# Fitting an antibody to a mixed surface on glutathione S-transferase

This largely helical site on a *Mesorhizobium* glutathione S-transferase interleaves hydrophobic side chains with charged ones. A binder must cover the former without stranding the latter away from water or a polar partner.

Target: MPMITVHGRPNSSNVAKVMWTLAELGVEHRRLDVGGPFGGNKDAAYLGMNPNGLIPLLVDGPARIWESNAIVRYLGATYGAGTFWPVDAAARSLSDRWMDWGTIYLYPKVIALMTAKAPEALDKAIADVAAPCAILDGALADSRFLAGDELSIGDIPVAIHLGRLFRLAAGHLPYPNLERYFQELNARPAYRTHCLEALA

Starting antibody Fv: VH: QVQLQQSGAEVKKPGSSVKVSCKASGGTSSSYTISWVRQAPGQGLEWMGGITRDSGTANYAQKFQGRVTITADESTSTAYMELSSLRSEDTAVYYCAQELQELGVLLYWGKGTLVTVSS VL: SYVLTQPPSASGTPGQRVAISCSGSNSNIRRLSVHWYQQLPGAAPKLLIYSMKFRASGVPDRFSGSNSGTSASLAISRLQSEDEADYYCAAVDLLTDEWVFGGGTKVTVL

Backbone model:
């Protein structure tokens, strides 16, 4: 059986989503240094597999999958059926919605925090994360993870940002359920390795 | 998992310079920050400055601006701190520490390098 | 140029709770990220608490951090003899990445 290959430097947050997922699912894989200082993502061979020339790219046998959330869904459906990828469509929707929400509503605000270079920009970016953080905190009041008692696909694109969120917003996030969620994720070796240490 | 190996203890005369090295091993990252923190005998911790390895961008504590130079050699994974115009008050243990960049904290520490400044 | 003020010492008996304050100078405190370090005799500092409240890996839950206004606090519950050490708060300016350490607090277990 061909080994799963992930193309992408390990300190890309989108690559880290895939690496964290593979580790949580116990799926055997290798990772190749591609993108950023390593280059290789604009070569004709790479563009033949991913026409956007972006990372990550996952190769699993004949499958060539790009978009990090599509890769997480693929890995979930293929290797994580049950709790990580709920088989029932209605149950899955309660997790899957967080994947889109995390990418559309959370990620841009984290980017604004990361790129703020002046006091007023930082103050605005901190203020702007309050609404999405309140939504997360509310969801976590009665739920260990975003969609229930176990880690699932919806956690991946949200949790990948929490280290930066708490770093850059400092003590301005008085959301105890979100704090408990982040502290609990820190107890997972796969999260520490791929979402904290690798992103350094 | 990251290990920081610092150069050995040094004895220096007032007015001279010292250059301490800090080699990182055991982890990989295309971007990370090494900081230098000193501790005089019986005293507290004092941040001197830091450098982001890949960019080569250094920043310095105001107290040391003009006397400290922090550099990095990307090919050897080694950072350097040079302190010039040494005085007896510069006698201290000099630590390097690597930032866990996602969290912005000094997580991995070297064992320290004792620099003694005496006539 | 921030100044972080800590009490120079604190003490307790085994089983008690000890709290250590860290107070910042004015105006830029809301841009600071506060961390706590333990330094055992003869050792390099070790991270205990980061970003005000979060325990580093392997740190027992009897260590906790909190913040209010321009102040941060480290609490050690169920104090044990091995907690006898120096404790430093440290702050990082979020815009400049400049660090400052407090003067340290020597915790004595009686």
């Amino acid at each position: 059986m061909p080994m799963i290959t992930v193309h992408g430097r390990p300190n890309s947050s989108n690559v880290a989503k895939v690496m964290w997922t593979l580790a949580e699912l116990g799926v055997e894989h290798r990772r190749l240094d591609v993108g950023g200082p390593f280059g290789g993502n604009k070569d004709a061979a790479y563009l033949g597999m991913n026409p956007n020339g972006l990372i990550p790219l996952l190769v699993d046998g004949p499958a060539r999958i790009w978009e990090s959330n599509a890769i997480v869904r693929y890995l979930g459906a293929t290797y994580g059926a049950g709790t990580f990828w709920p088989v029932d469509a209605a149950a899955r929707s309660l997790s899957d919605r967080w994947m889109d929400w995390g990418t559309i509503y959370l990620y841009p605000k984290v980017i604004a925090l990361m790129t703020a270079k002046a006091p007023e920009a930082l103050d605005k970016a901190i203020a702007d994360v309050a609404a999405p953080c309140a939504i997360l905190d509310g969801a976590l009041a009665d739920s260990r993870f975003l969609a229930g008692d176990e880690l699932s696909i919806g956690d991946i694109p949200v949790a990948i940002h929490l280290g930066r969120l708490f770093r850059l917003a400092a003590g301005h996030l008085p959301y105890p359920n979100l704090e408990r969620y982040f502290q609990e994720l820190n107890a997972r070796p796969a999260y520490r390795t791929h979402c904290l240490e690798a992103l350094a | 998992q990251v290990q920081l190996q610092q150069s050995g203890a040094e004895v220096k005369k007032p007015g001279s310079s010292v250059k301490v090295s800090c080699k990182a091993s055991g982890g990989t990252s295309s971007s990370y920050t090494i900081s230098w923190v000193r501790q005089a005998p019986g005293q507290g911790l004092e941040w001197m400055g830091g450098i982001t390895r890949d960019s080569g961008t250094a920043n310095y504590a105001q107290k040391f601006q003009g006397r400290v130079t922090i550099t990095a050699d990307e090919s050897t994974s080694t950072a350097y701190m040079e302190l010039s115009s040494l005085r007896s008050e510069d006698t201290a243990v000099y630590y390097c520490a690597q930032e866990l960049q996602e969290l912005g904290v000094l997580l991995y520490w070297g064992k320290g390098t004792l620099v003694t400044v005496s006539s | 140029s921030y100044v972080l003020t800590q009490p120079p010492s604190a003490s307790g008996t085994p089983g008690q709770r000890v709290a250590i304050s860290c107070s910042g100078s004015n105006s830029n405190i809301r841009r600071l990220s506060v961390h706590w370090y333990q330094q055992l005799p003869g050792a390099a500092p070790k991270l205990l608490i980061y970003s005000m409240k979060f325990r580093a890996s392997g740190v027992p839950d009897r260590f906790s951090g909190s913040n209010s206004g321009t102040s941060a606090s480290l609490a050690i519950s169920r104090l044990q003899s091995e907690d006898e050490a120096d404790y430093y708060c440290a702050a990082v300016d979020l815009l400049t990445d400049e660090w400052v350490f407090g003067g340290g607090t020597k915790v004595t277990v009686l």

HC and LC denote the antibody's heavy and light chains, each numbered sequentially. Every structure and every gain, loss or tie below is a computational estimate, not a measurement.

## 1. LC Phe54Tyr and LC Ser57Ile

In CDR-L2, Phe54 lay against target Phe166, Glu179 and Phe182, while Ser57 grazed target Arg192. Against the starting design, the first running best, this mutant came out far behind in the prediction. It could not be placed reliably. A hydroxyl may suit that aromatic patch poorly, but either mutation could have been responsible.

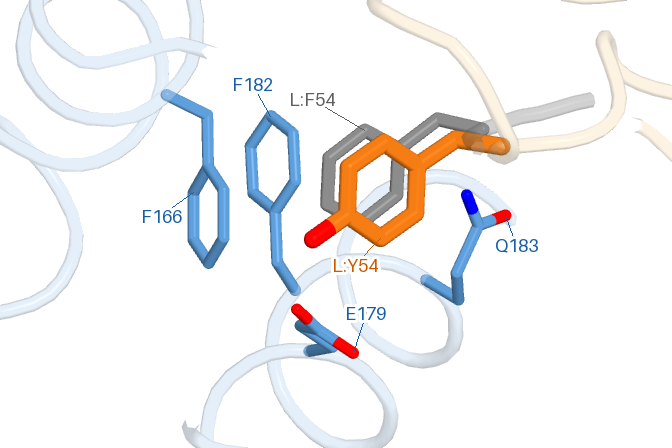
LC Phe54Tyr near target Phe166, Glu179 and Phe182, with the old side chain gray, the new one orange and target residues blue. These views use one predicted model apiece and draw its polar contacts as dashes; the description keeps to bonds found in a majority of the models.

## 2. HC Gly104Trp

Gly104, in CDR-H3, only brushed target Arg167. The mutation was predicted to weaken binding greatly. No dependable complex emerged, perhaps because the loop needed glycine's small size or backbone freedom.

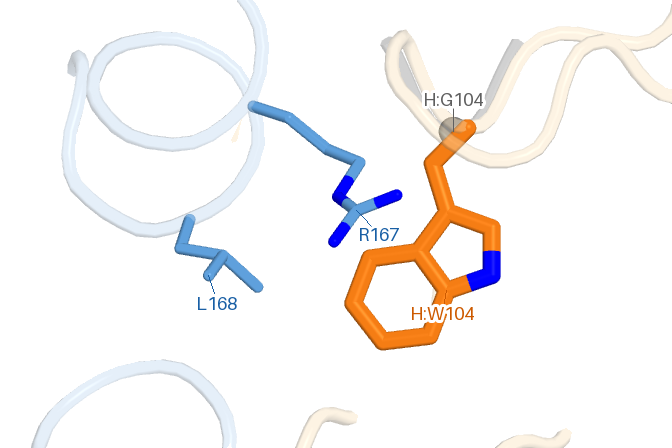
HC Gly104Trp near target Arg167 and Leu168.

## 3. LC Tyr50Pro and LC Ser57Gly

Framework Tyr50 rested on target Phe182 and hydrogen-bonded to target Asn186; Ser57 skimmed target Arg192. The prediction put this pair far behind. Its placement was uncertain, though proline offers neither tyrosine's aromatic face nor its hydroxyl.

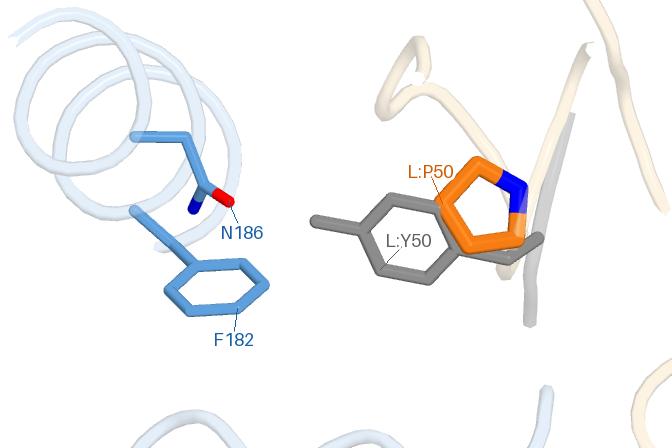
LC Tyr50Pro, overlaid on the earlier pose, near target Phe182 and Asn186.

## 4. HC Glu102Asp and LC Phe54Tyr

Glu102, in CDR-H3, contacted target Gly163, Leu196 and Leu199, and engaged target Arg164 through a salt bridge and a hydrogen bond to its backbone. Phe54 covered the aromatic patch. Predicted binding weakened sharply. With no trustworthy pose, the shorter acid's effect could not be separated from the added hydroxyl's.

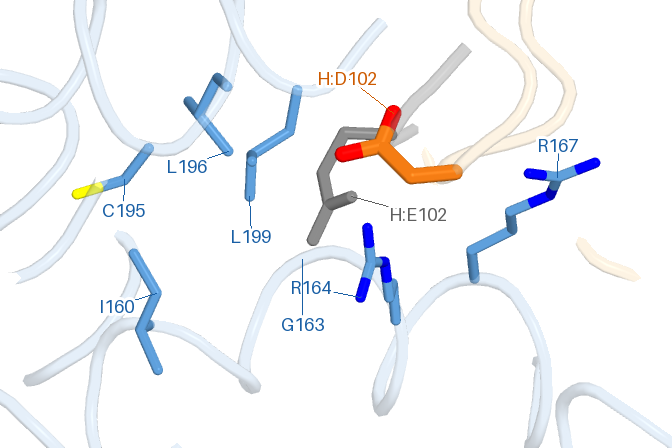
HC Glu102Asp, overlaid on the earlier pose, near target Gly163, Arg164, Leu196 and Leu199.

## 5. LC Tyr50Arg

Tyr50 bridged target Phe182 and Asn186. Its replacement came out far behind in the prediction. Arginine kept a hydrogen bond to Asn186 but left Phe182, and contacts from HC Leu103 to target Gly163 and LC Arg55 to target Gln183 disappeared. Hydrogen bonding alone apparently could not substitute for the ring.

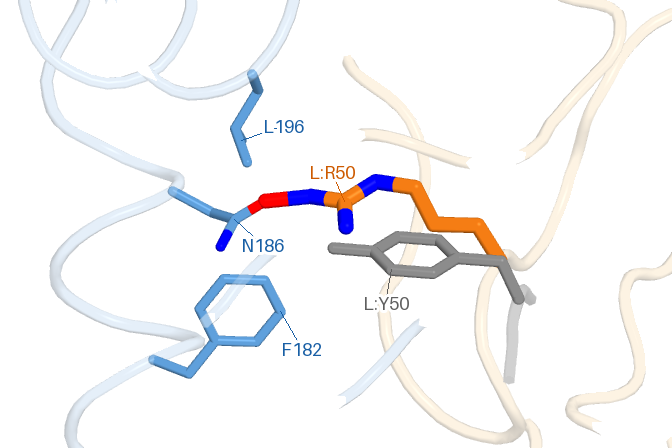
LC Tyr50Arg near target Phe182, Asn186 and Leu196.

## 6. HC Ser31Asn and HC Gly104His

Ser31, in CDR-H1, lightly touched target Asn11 and Ala200, as Gly104 did target Arg167. A large weakening of binding was predicted. Asn31 remained peripheral, while His104 lay against Arg167 and hydrogen-bonded to it. These contacts did not explain the loss.

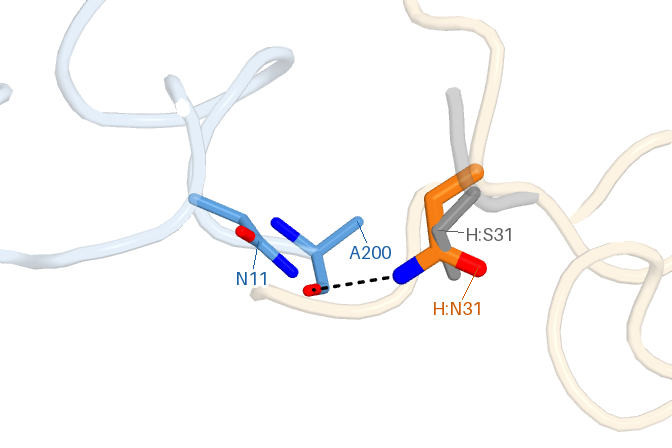
HC Ser31Asn near target Asn11 and Ala200, with the old binder overlaid on the new pose.

## 7. HC Gly104Asp and LC Ser51Asp

Both original residues grazed target Arg167, and Ser51, in CDR-L2, also skimmed target Phe166. The mutant fell far behind in the prediction. No convincing pose formed, so acids near an arginine were no guarantee of a useful salt bridge.

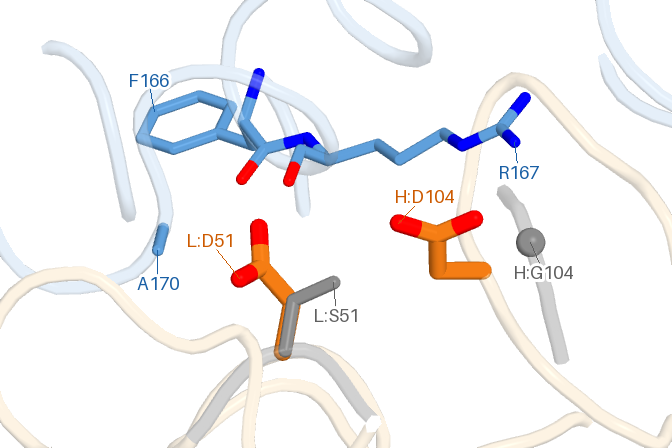
LC Ser51Asp and HC Gly104Asp, overlaid on the earlier pose, near target Phe166 and Arg167.

## 8. LC Tyr50Lys and LC Ser57Arg

Tyr50 met target Phe182 and Asn186, and Ser57 sat at the edge of target Arg192. Together the mutations were predicted to weaken binding severely. The pose was unresolved; losing the ring and adding positive charge near Arg192 were both plausible causes.

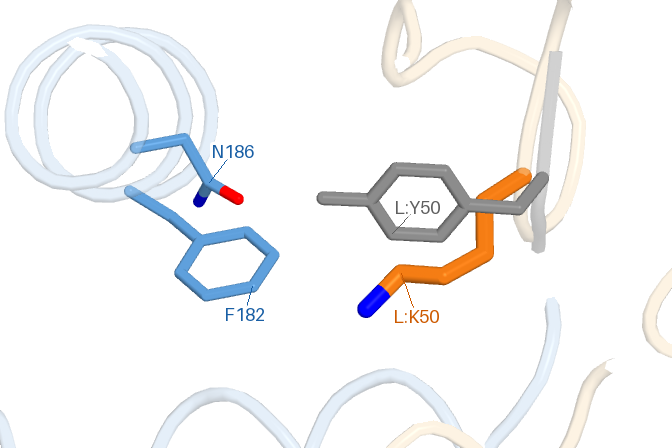
LC Tyr50Lys, overlaid on the earlier pose, near target Phe182 and Asn186.

## 9. HC Ser30Glu and LC Arg55Tyr

Ser30, in CDR-H1, hydrogen-bonded to target Asn11, and the backbone of Arg55, in CDR-L2, to target Gln183. This mutant came out behind in the prediction. Tyr55 kept its bond and leaned on Gln183, but Glu30 lost the Asn11 bond and approached target Asp33. Repulsion between the acids may have outweighed gains elsewhere.

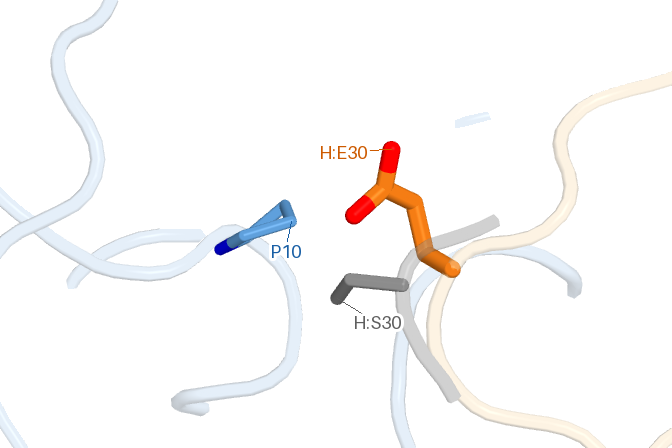
HC Ser30Glu near target Pro10, with the old binder overlaid on the new pose.

## 10. LC Tyr50Val and LC Leu94Val

Tyr50 engaged target Phe182 and Asn186, while Leu94, in CDR-L3, touched target Leu168. The prediction left the pair far behind. No reliable arrangement was found; valine is hydrophobic but may have been too short at either position.

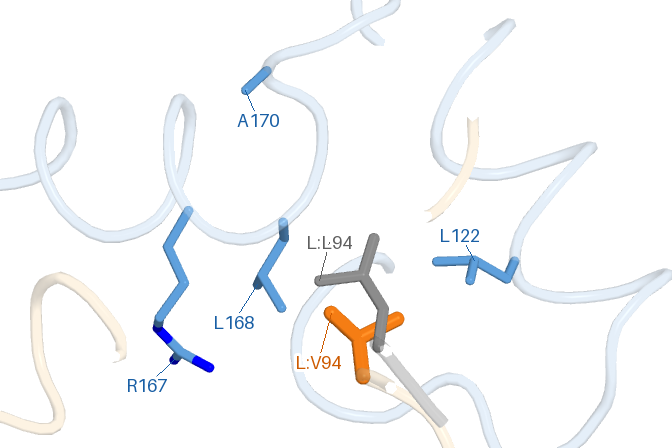
LC Leu94Val near target Leu122, Arg167 and Leu168.

## 11. HC Ser30Gly and HC Leu100Gln

Ser30 bonded to target Asn11, and Leu100, in CDR-H3, lay across target Leu196 and Glu197. Binding was predicted to weaken. Gly30 only brushed Asn11, Gln100 traded packing for a hydrogen bond to the Leu196 backbone, and HC Leu103 left target Gly163. The new bond probably did not repay these losses.

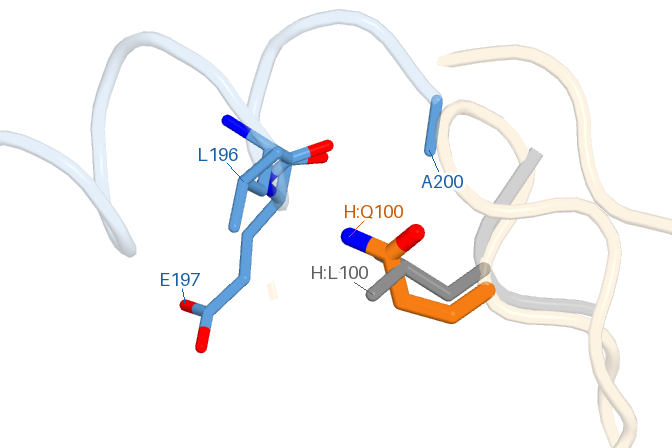
HC Leu100Gln near target Leu196, Glu197 and Ala200.

## 12. HC Gly104Arg

Gly104 made only glancing contact with target Arg167. The mutant came out far behind in the prediction. Arg104 and LC Ser33 both pressed against Arg167, while LC Tyr50 lost target Phe182. Crowding, possibly compounded by like charges, may have displaced that ring.

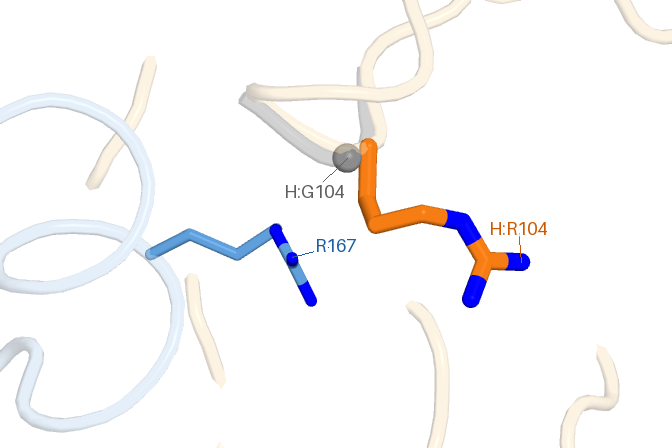
HC Gly104Arg near target Arg167.

## 13. HC Gly104Pro and LC Arg30Lys

Gly104 skimmed target Arg167, and Arg30, in CDR-L1, skimmed target His172. Predicted binding was much weaker. The complex could not be modelled with confidence. Although the mutations were not separated, the result fitted a need for glycine's compactness or flexibility at HC 104.

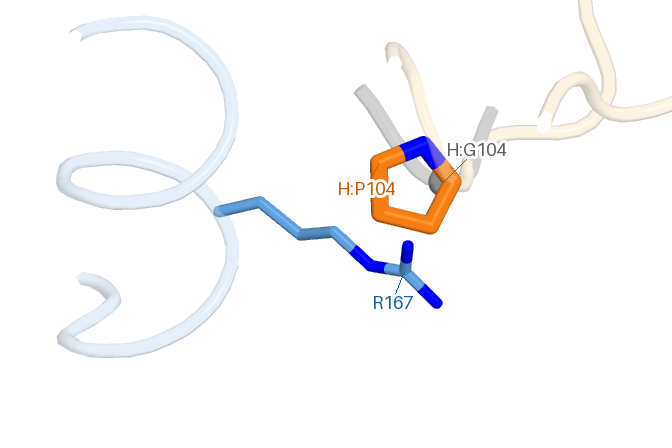
HC Gly104Pro, overlaid on the earlier pose, near target Arg167.

## 14. HC Glu102Ala

Glu102 formed its salt bridge with target Arg164 amid target Gly163, Leu196 and Leu199. The mutation was predicted to strengthen binding, and this mutant became the running best. Ala102 nestled against both leucines and made a backbone-to-backbone hydrogen bond with Leu199. LC Leu95 gained target Lys117, while LC Arg55 lost its bond to target Gln183. Burying a carboxylate among leucines may have cost more than the salt bridge returned.

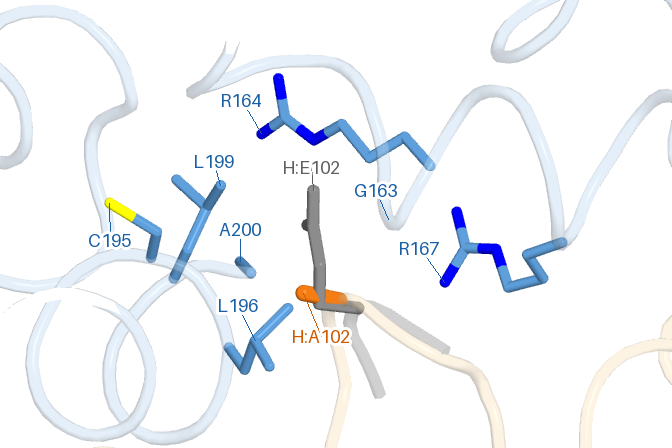
HC Glu102Ala near target Arg164, Leu196 and Leu199.

## 15. LC Arg31His and LC Leu95Ala

In the Ala102 design, Arg31 of CDR-L1 lay against target Pro119 and Leu122 and formed a salt bridge with target Asp123. Leu95, in CDR-L3, touched target Lys117, Ala118, Pro119 and Leu122. The pair came out ahead in the prediction and was carried forward as the running best.

His31 kept the packing and hydrogen-bonded to Asp123, while Ala95 made no lasting contact. HC Tyr108 gained a hydrogen bond to target Glu197, and the HC Ala102 backbone one to target Arg167, although HC Leu100 and Ala102 left target Leu196. Smaller side chains may have let the antibody resettle, but neither mutation could be credited alone.

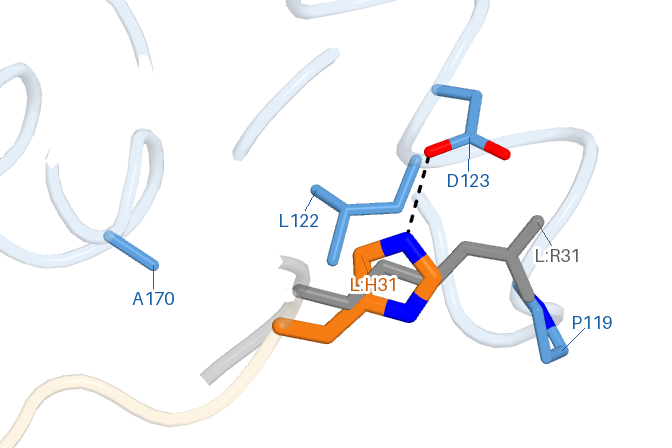
LC Arg31His near target Pro119, Leu122 and Asp123.

## 16. LC His31Tyr

His31 touched target Pro119 and Leu122 and bonded to target Asp123. Tyrosine came out behind the running best in the prediction. It retained those interactions and added packing against Asp123; HC Ala102 regained target Leu196, but LC Ser57 lost target Arg192. The larger ring may have shifted the fit, though the contacts gave no clear explanation.

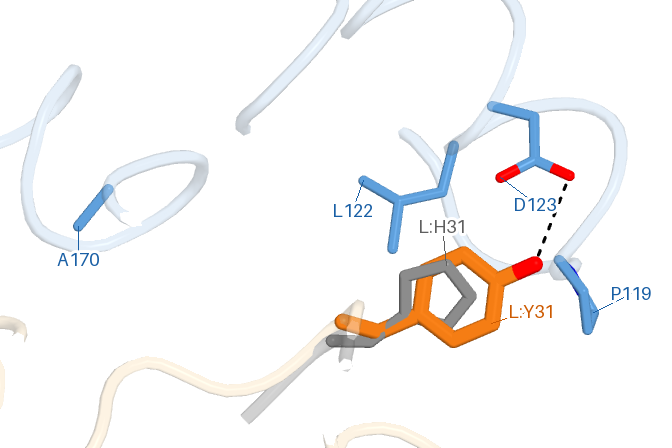
LC His31Tyr near target Pro119, Leu122 and Asp123.

## What the predictions favored

The best design overall was mutant 15, carrying HC Glu102Ala, LC Arg31His and LC Leu95Ala. It came out far ahead of the start in the prediction, with a confidently modelled interface.

Final design: VH: QVQLQQSGAEVKKPGSSVKVSCKASGGTSSSYTISWVRQAPGQGLEWMGGITRDSGTANYAQKFQGRVTITADESTSTAYMELSSLRSEDTAVYYCAQELQALGVLLYWGKGTLVTVSS VL: SYVLTQPPSASGTPGQRVAISCSGSNSNIRHLSVHWYQQLPGAAPKLLIYSMKFRASGVPDRFSGSNSGTSASLAISRLQSEDEADYYCAAVDLATDEWVFGGGTKVTVL

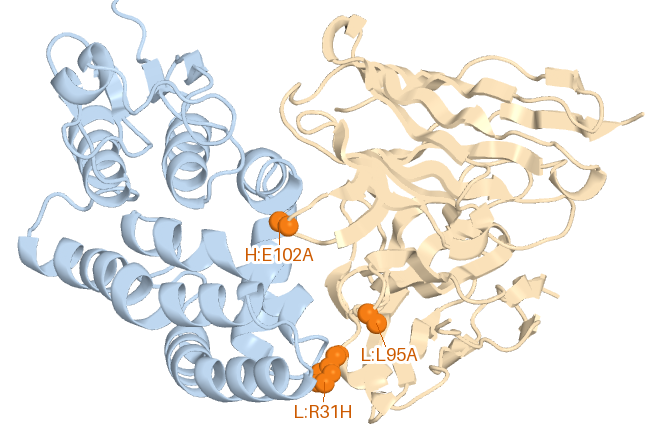
The final complex, with the target pale blue, the binder pale orange and side chains that differ from the start as orange spheres.

The predictions favored aromatic cover for target Phe166 and Phe182. LC Tyr50 supplied a ring and a hydrogen bond to target Asn186. Beside it, LC Phe54 was retained, though never changed alone, and LC Lys53 paired with target Glu179.

In CDR-H3, they favored small, uncharged alanine at HC 102 against target Arg164 and Leu199, and glycine at HC 104 near target Arg167. HC Leu103 covered target Leu196, while HC Leu100 and Tyr108 met target Glu197. At target Pro119, Leu122 and Asp123, they favored a compact hydrogen-bonding ring, histidine at LC 31, accompanied by alanine at LC 95.

The predictions argued against replacing LC Tyr50 or HC Gly104, enlarging LC His31 to tyrosine and, more tentatively, putting an acid at HC 30 near target Asp33. An extra contact or salt bridge was not by itself a sign of stronger predicted binding.